Changing a minibinder against a bacterial cupin protein

The target is a bacterial Cupin type-2 domain-containing protein.

Target sequence: MKTITTLLLSLFSLLVYSQEFVGEFNKVRPDSAFENIHIHQISTNPNSTTFAIWVKNKVKIHKHVNHVEHIYITQGEGRFQLGSTTYHIEPGDLIIVPEDTWHGVSVTSDVPLRVISIQTPEFNGIDRIFKD

Starting binder, our first reference: QEEALEELEKEFEKFKEQASPKFAKQAEKDFKKQVELYRQKVEEAGGDDEELQKRMLKELRQLLDNIKEQAKKQQ

Predicted structure:
Amino acid sequence: MKTITTLLLSLFSLLVYSQEFVGEFNKVRPDSAFENIHIHQISTNPNSTTFAIWVKNKVKIHKHVNHVEHIYITQGEGRFQLGSTTYHIEPGDLIIVPEDTWHGVSVTSDVPLRVISIQTPEFNGIDRIFKD
Amino acid sequence: QEEALEELEKEFEKFKEQASPKFAKQAEKDFKKQVELYRQKVEEAGGDDEELQKRMLKELRQLLDNIKEQAKKQQ
Repeated sequence: MKTITTLLLSLFSLLVYSQEFVGEFNKVRPDSAFENIHIHQISTNPNSTTFAIWVKNKVKIHKHVNHVEHIYITQGEGRFQLGSTTYHIEPGDLIIVPEDTWHGVSVTSDVPLRVISIQTPEFNGIDRIFKD
Repeated sequence: QEEALEELEKEFEKFKEQASPKFAKQAEKDFKKQVELYRQKVEEAGGDDEELQKRMLKELRQLLDNIKEQAKKQQ
């Protein structure tokens, strides 16, 4: 009984882990027209959630109390606030946002900012706390 | 402040009774970890930093509101 139950739980976890993606990220486009922010979930499992995110103007200062966020810039430029410091960002930049750390961005390019965002562990939208 | 935290925990436990098991499990990981962070930071501050306590309780209320909002989207 316990062995079968443990196996079923493990199999369910494996099904979640088996999501895969092979593609040219530079060809990924937003699903629809959007005014400021468009978020597309690429993959999710108990260990991580991967997003493609487009930003036209601004992402308000917020934090993830229980998640580390890896952000890789593939298009656009901006000013990224991480804690109390602001950085210029451009394609090829990698940002590591530790748990419980205020961050946000203002876009300075004519084209939208496009990023890969990886949250660890799994992120379902609830761990997002705004400063205001 | 200890009573305010306990009321939020009771509210979360009542919410779990109505949520799907999978969503409840995910939300509980975030909620409990933030409660642990609250207790840790309050203890590190010596228990008398009222501004810290108010801020962190407001953040925990935000989390609980986010949990409820996300549950509606998954129905």

All structures and outcomes here are a model's predictions, plausible but unverified by measurement.

Problem: What do p.Phe23Ile and p.Ala27Leu, in the binder's second helix, do to the interaction with the target?

Solution: They are predicted to loosen it greatly. Binder Phe23 rests against target Ile126, whereas Ile23 finds no lasting contact. Leu27 packs against Ile126, which alanine only grazed, but the binder shifts and its Gln26 loses a hydrogen bond to target Asn124. Bulk at 27 apparently cannot replace the ring at 23.

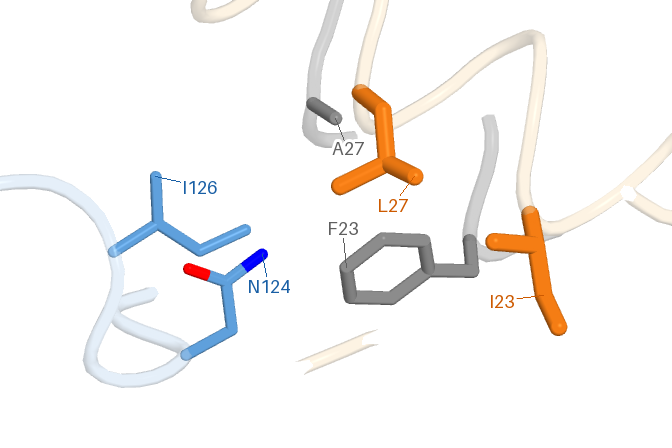
The changes p.Phe23Ile and p.Ala27Leu, with old side chains gray, new ones orange, and target Asn124 and Ile126 blue. In every panel, a dashed line is a polar contact in that particular model; a bond that most other predictions lack is treated as absent in the text.

Problem: Do p.Gln26Lys and p.Glu59Ile damage binding?

Solution: They do; predicted binding suffers badly, and the binder cannot be placed reliably. In the reference, Gln26 hydrogen-bonds to target Glu122 and Asn124, while Glu59, in the third helix, forms a salt bridge with target Lys63. Isoleucine cannot make that bridge, though either change could be responsible.

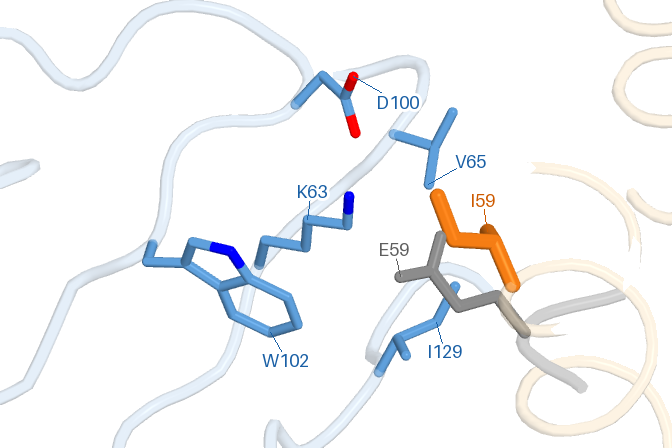
The change p.Glu59Ile, with target Lys63, Asp100 and Ile129.

Problem: How do p.Lys41Tyr and p.Gln70Thr alter the way the binder recognises the target?

Solution: Modelled recognition worsens sharply, leaving no dependable arrangement of the complex. In the reference, Lys41 pairs with target Asp100, and Gln70 lies against target Gly125 and Ile126. Tyrosine lacks the charge and threonine the reach, and either loss may matter.

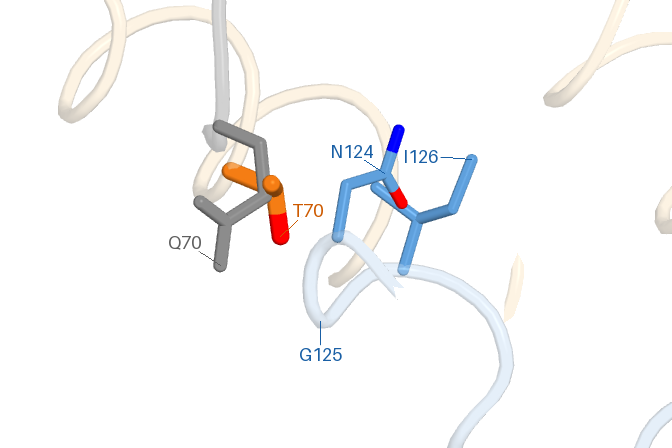
The change p.Gln70Thr, with target Asn124, Gly125 and Ile126.

Problem: What do p.Asp30Thr and p.Gln70Val do to affinity?

Solution: They lower predicted affinity. Binder Asp30 has a backbone hydrogen bond with target Asn66 and touches Ile126, but sits near the similarly charged Asp127. Thr30 instead bonds to Asp127 and touches target Ile129, while Val70 meets target Asn124 and Ile126. The binder's own Asn66 trades a bond to the target backbone at Arg128 for one at Gly125. Relieving the repulsion seems not to repay these rearrangements.

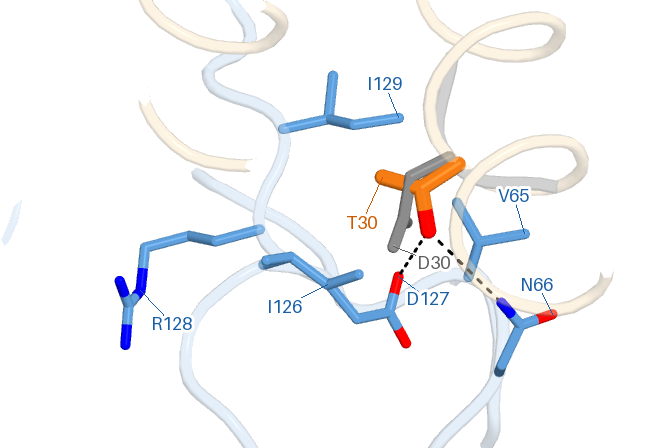
The change p.Asp30Thr, with the old binder laid onto the new pose, beside target Asn66, Asp127 and Ile129.

Problem: What does p.Lys33Thr do to the interaction?

Solution: It is predicted to loosen it severely, with no trustworthy placement of the binder. Lys33, in the second helix, lies along target Asn66. Threonine is shorter and, being branched near the backbone, less suited to a helix, so it may cost both contact and local stability.

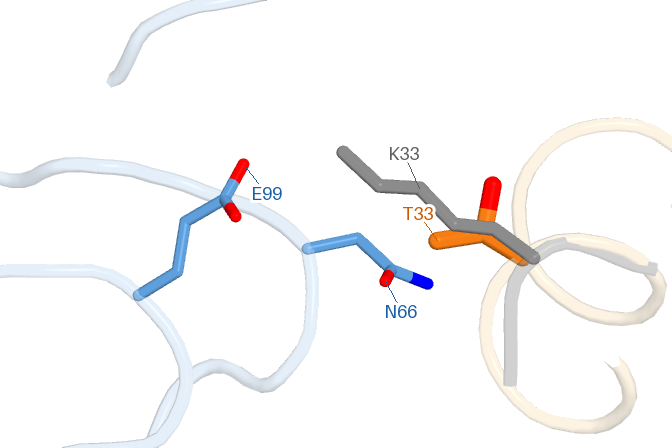
The change p.Lys33Thr, laid onto the earlier pose, with target Asn66 and Glu99.

Problem: Do p.Asp30Tyr and p.Gln34Tyr damage binding?

Solution: They don't; computed binding is about the same, and the reference stays. Binder Tyr30 gives up the bond with target Asn66, but packs against His67, Ile126 and Asp127 and bonds to the Glu122 backbone. Tyr34 touches target Val65, as glutamine did. Gains and losses plausibly cancel.

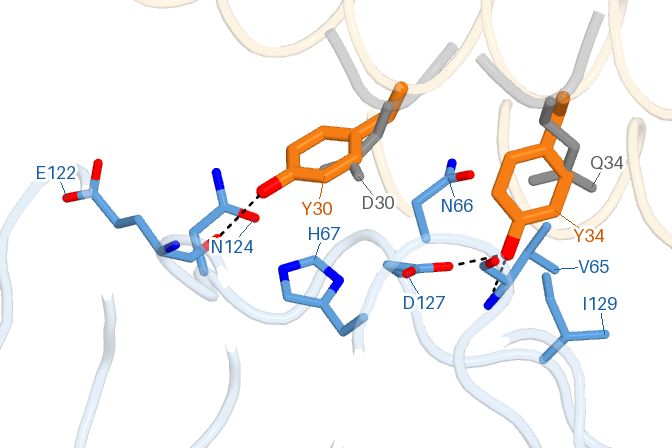
The changes p.Asp30Tyr and p.Gln34Tyr, with target Val65, His67, Glu122 and Asp127.

Problem: How do p.Gln26Thr and p.Asp48Asn alter recognition?

Solution: Predicted recognition improves, and this design becomes the reference. Binder Thr26 keeps the hydrogen bond to target Asn124 while dropping that to Glu122, and binder Asp30 gains one to target Asn66. Position 48, in a binder loop, has no persistent contact before or after. A short polar side chain may suit 26, but removing the charge at 48 could also contribute.

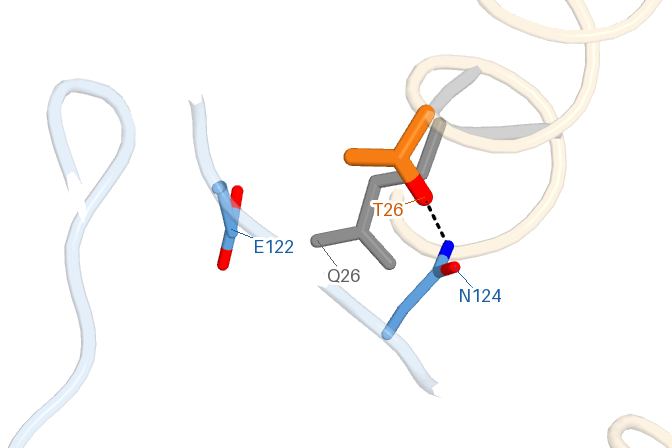
The change p.Gln26Thr, with target Glu122 and Asn124.

Problem: What do p.Asp30Ser and p.Gln34Tyr do to affinity?

Solution: They lower expected affinity greatly. Binder Asp30 bonds to target Asn66 and packs against Ile126; serine only brushes them. Tyr34 still meets target Val65. Binder Lys33 gains a bond to target Asn66, but binder Gln70 loses one to the target's Asn124 backbone. Since Tyr34 was tolerated beside Tyr30, the small serine is the likelier cause, although the reference differs.

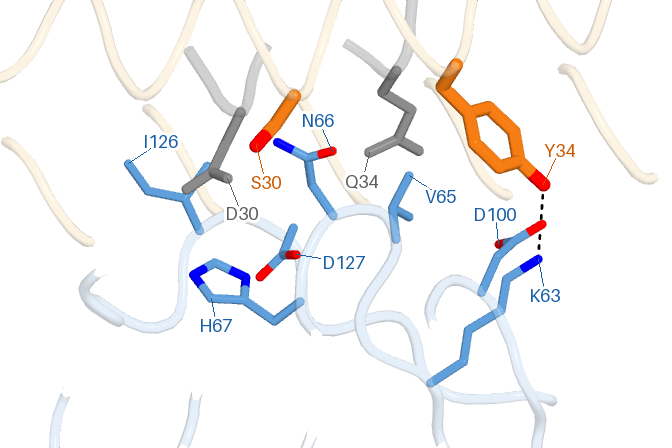
The changes p.Asp30Ser and p.Gln34Tyr, with target Val65, Asn66 and Ile126.

Problem: What do p.Gln34Arg and p.Glu59Asp do to the interaction?

Solution: They loosen the modelled interaction greatly. Binder Arg34 stays against target Val65 and adds a salt bridge to Asp100, but approaches the positive Lys63. Binder Asp59 keeps the bridge to Lys63, yet loses target Ile129 and sits near the negative Asp100. Where opposite target charges lie together, attracting one may mean repelling the other.

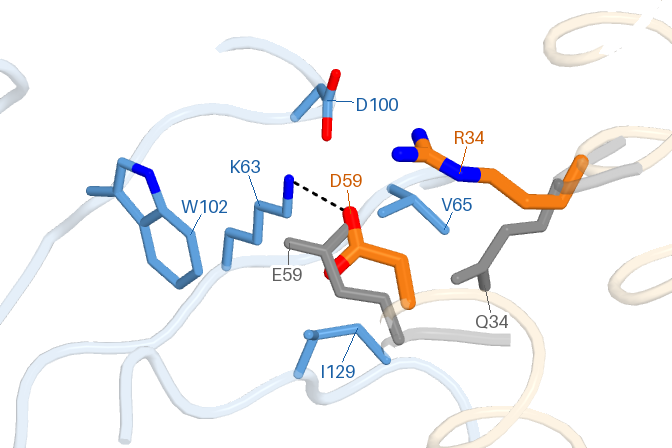
The changes p.Gln34Arg and p.Glu59Asp, with target Lys63, Asp100 and Ile129.

Problem: Does p.Lys29Arg damage binding?

Solution: It doesn't; predicted binding improves, and Arg29 joins the reference. The lysine, in the second helix, scarcely reaches target Asn66. Arginine rests against target Pro121 and hydrogen-bonds to the Glu122 backbone. The charge is unchanged, so the benefit probably comes from its flat guanidinium group, which offers both a packing surface and hydrogen-bond donors.

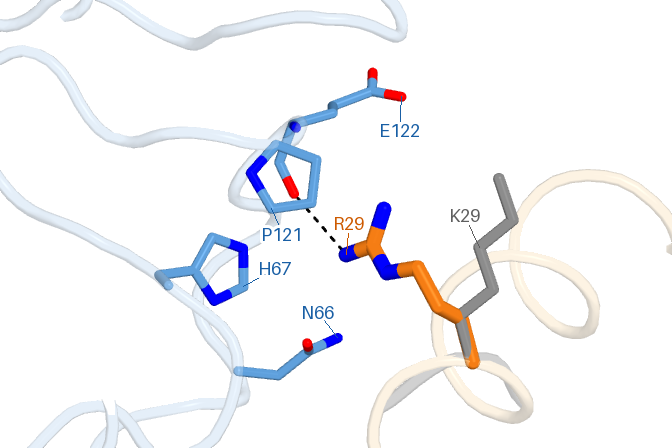
The change p.Lys29Arg, with target Asn66, Pro121 and Glu122.

Problem: How does p.Arg29Phe alter recognition?

Solution: Computed recognition becomes much worse. Phenylalanine still covers target Pro121, but its ring cannot supply the hydrogen bond to the Glu122 backbone. This suggests that packing alone is insufficient at binder position 29.

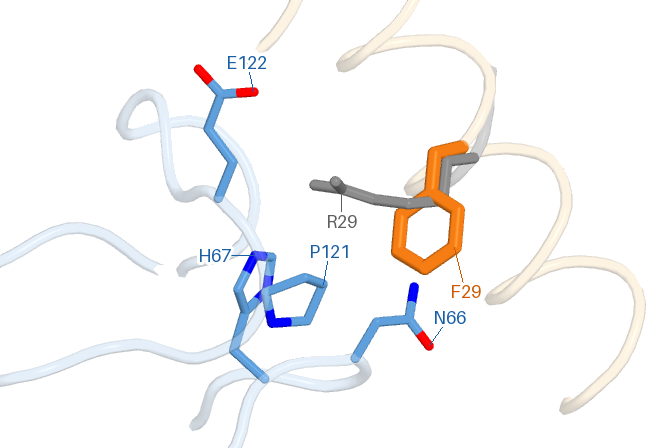
The change p.Arg29Phe, with target Pro121 and Glu122.

Problem: What do p.Leu63Ile and p.Asn66Met, in the third helix, do to affinity?

Solution: They lower predicted affinity steeply. Binder residue 63 switches from target Ile126 to Ile129. Met66 still touches Ile126 but forfeits asparagine's bonds to the target backbone at Ile126 and Arg128. Binder Arg29 and Asp30 also lose packing. Leaving that backbone without a polar partner is probably costly, though this design does not separate the changes.

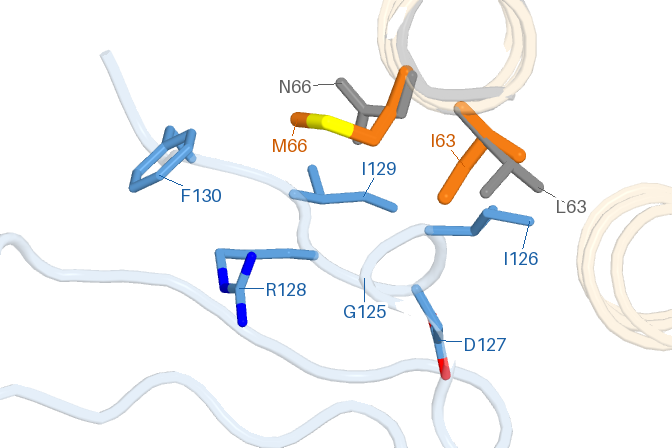
The changes p.Leu63Ile and p.Asn66Met, with target Ile126, Arg128 and Ile129.

Problem: What do p.Leu37Val and p.Arg39His, in the second helix, do to the interaction?

Solution: They are predicted to tighten it, and both enter the reference. Binder Leu37 only skims target Val65 and Asp100, whereas valine settles against Val65. Position 39 makes no lasting contact either way. Binder Glu59 gains packing against target Trp102, and binder Lys41 regains its bridge to target Asp100, although near the positive Lys63. The smaller valine may allow a closer fit, but neither change is tested alone.

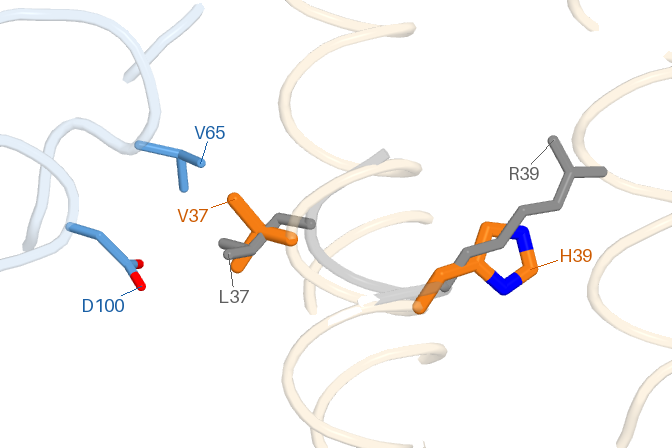
The changes p.Leu37Val and p.Arg39His, with target Val65 and Asp100.

Problem: Does p.Leu63Phe damage binding?

Solution: It does; modelled binding suffers heavily. Leucine contacts target Ile126, and phenylalanine adds Asp127 and Ile129. However, binder Thr26 and Gln70 lose their bonds to target Asn124, and binder Asn66 exchanges the target's Arg128 backbone for that of Gly125. The larger ring seems to buy its contacts by disturbing the surrounding hydrogen bonds.

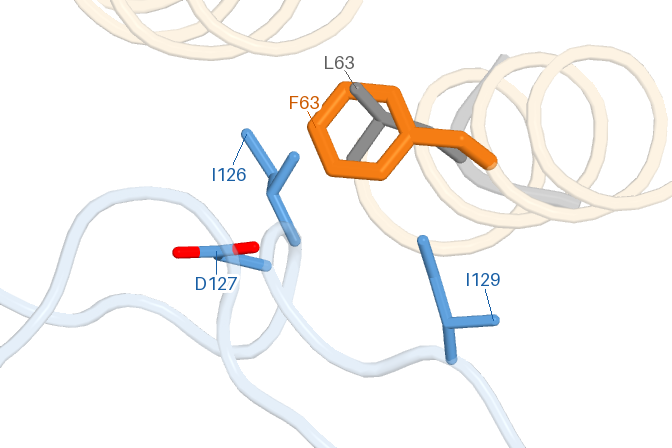
The change p.Leu63Phe, with target Ile126, Asp127 and Ile129.

Problem: How do p.Thr26Val and p.Arg29Lys alter recognition?

Solution: Predicted recognition worsens. Valine has threonine's shape without its hydroxyl, and the bond to target Asn124 disappears. Lysine gives up target Pro121 and Glu122 for a glancing contact with target Asn66. That agrees with the earlier comparison at 29, leaving valine's share uncertain.

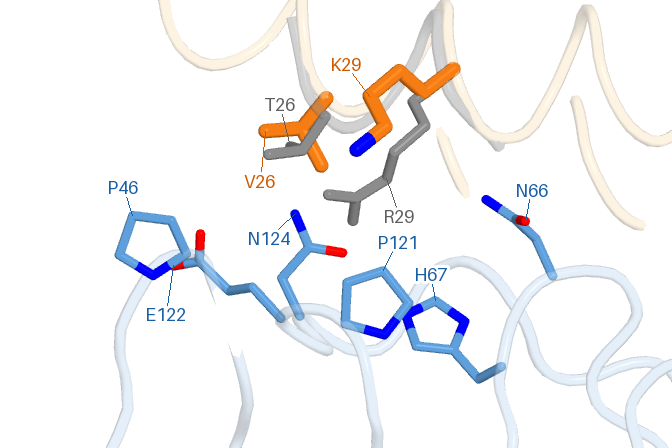
The changes p.Thr26Val and p.Arg29Lys, with target Pro121, Glu122 and Asn124.

Problem: What does p.Ile67Tyr, in the third helix, do to affinity?

Solution: It lowers computed affinity sharply. Both side chains lean on target Ile126, but with tyrosine, binder Thr26 loses its bond to target Asn124 and binder Arg29 loses its hold on Pro121 and Glu122. Extra bulk on one helix may displace its neighbour.

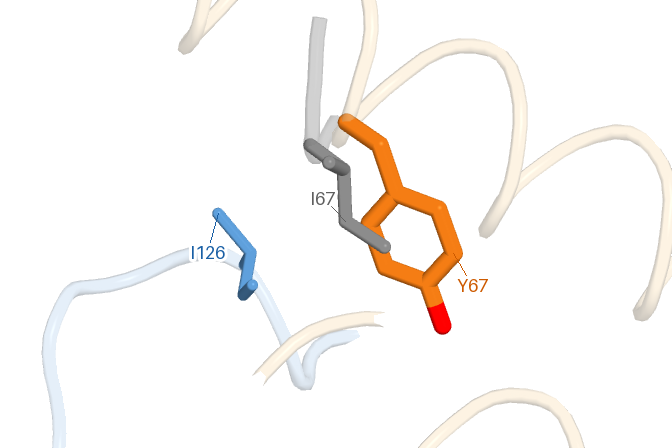
The change p.Ile67Tyr, with target Ile126.

Problem: What do p.Leu63Phe and p.Lys68Ile do to the interaction?

Solution: They are expected to loosen it greatly. Binder Phe63 again spreads from target Ile126 onto Asp127 and Ile129, while neither residue at 68 holds a contact. Binder Arg29 and Glu59 lose packing against target Pro121 and Trp102 respectively, and Gln70 loses its bond to target Asn124. Phenylalanine alone was similarly harmful, making it the likely cause.

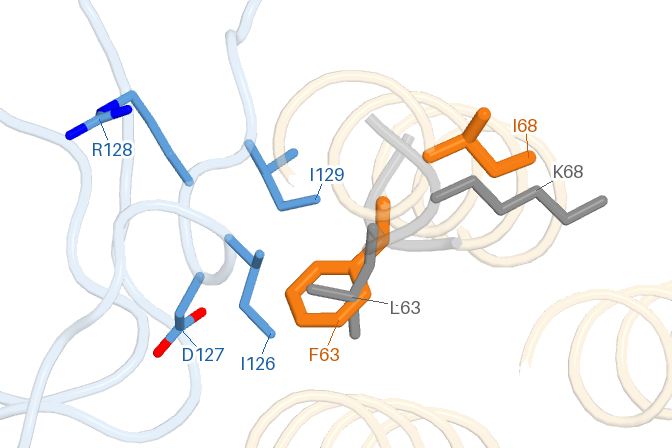
The changes p.Leu63Phe and p.Lys68Ile, with target Ile126, Asp127 and Ile129.

Problem: Does p.Ile67Val damage binding?

Solution: It doesn't; predicted binding is roughly stable, and the reference keeps isoleucine. Valine still reaches target Ile126. Binder Gln70 loses its bond to the target's Asn124 backbone but gains contact with Gly125, and binder Leu63 picks up target Ile129. This position appears to accept trimming more readily than enlargement.

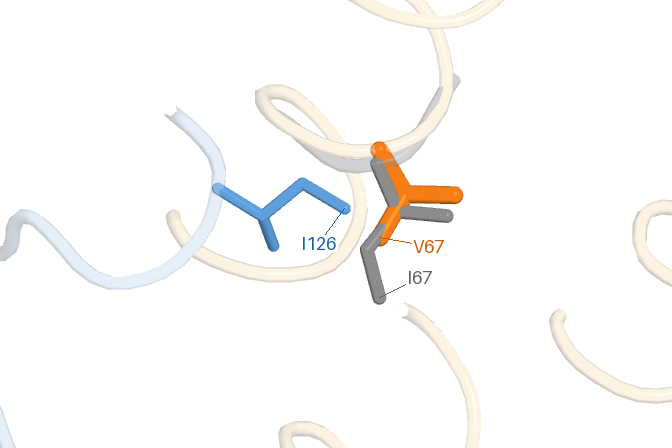
The change p.Ile67Val, with target Ile126.

The best design carries p.Gln26Thr, p.Lys29Arg, p.Leu37Val, p.Arg39His and p.Asp48Asn. It is predicted to be far better than the start, with a confidently modelled interface.

Final sequence: QEEALEELEKEFEKFKEQASPKFAKTAERDFKKQVEVYHQKVEEAGGNDEELQKRMLKELRQLLDNIKEQAKKQQ

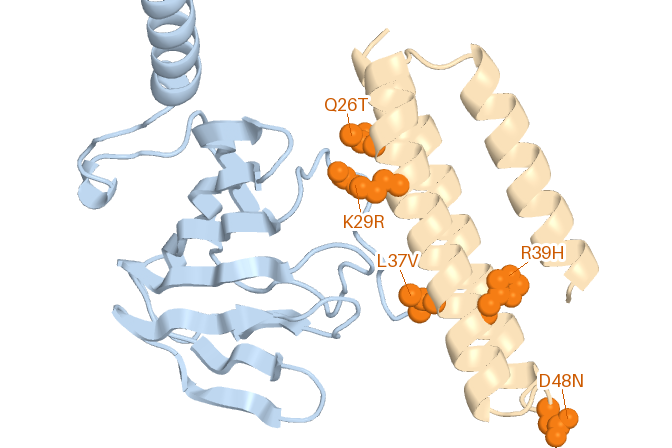
The final complex, with the target pale blue, the binder pale orange, and side chains that differ from the start as orange spheres.

What, then, does this target want? The predictions favour two helices laid against its loops, with hydrophobic binder residues Phe23, Leu63 and Ile67 gathered around target Ile126; valine also serves at 67. Around them they favour hydrogen bonds: binder Arg29 to the target's Glu122 backbone, binder Asn66 to its Ile126 and Arg128 backbone, and binder Thr26 and Gln70 to its Asn124. Arginine at 29 is the only gain traced to a single change.

Elsewhere on the binder, they favour aspartate at 30 (tyrosine is tolerated alongside Tyr34), a long Lys33 against target Asn66 and Glu99, a compact Val37 against target Val65, and Lys41 and Glu59 paired with target Asp100 and Lys63. They disfavour aromatic bulk at binder positions 63 and 67, threonine at 33, and designs that sacrifice those salt bridges or replace the hydrogen-bonding side chains at 29 and 66 with nonpolar ones.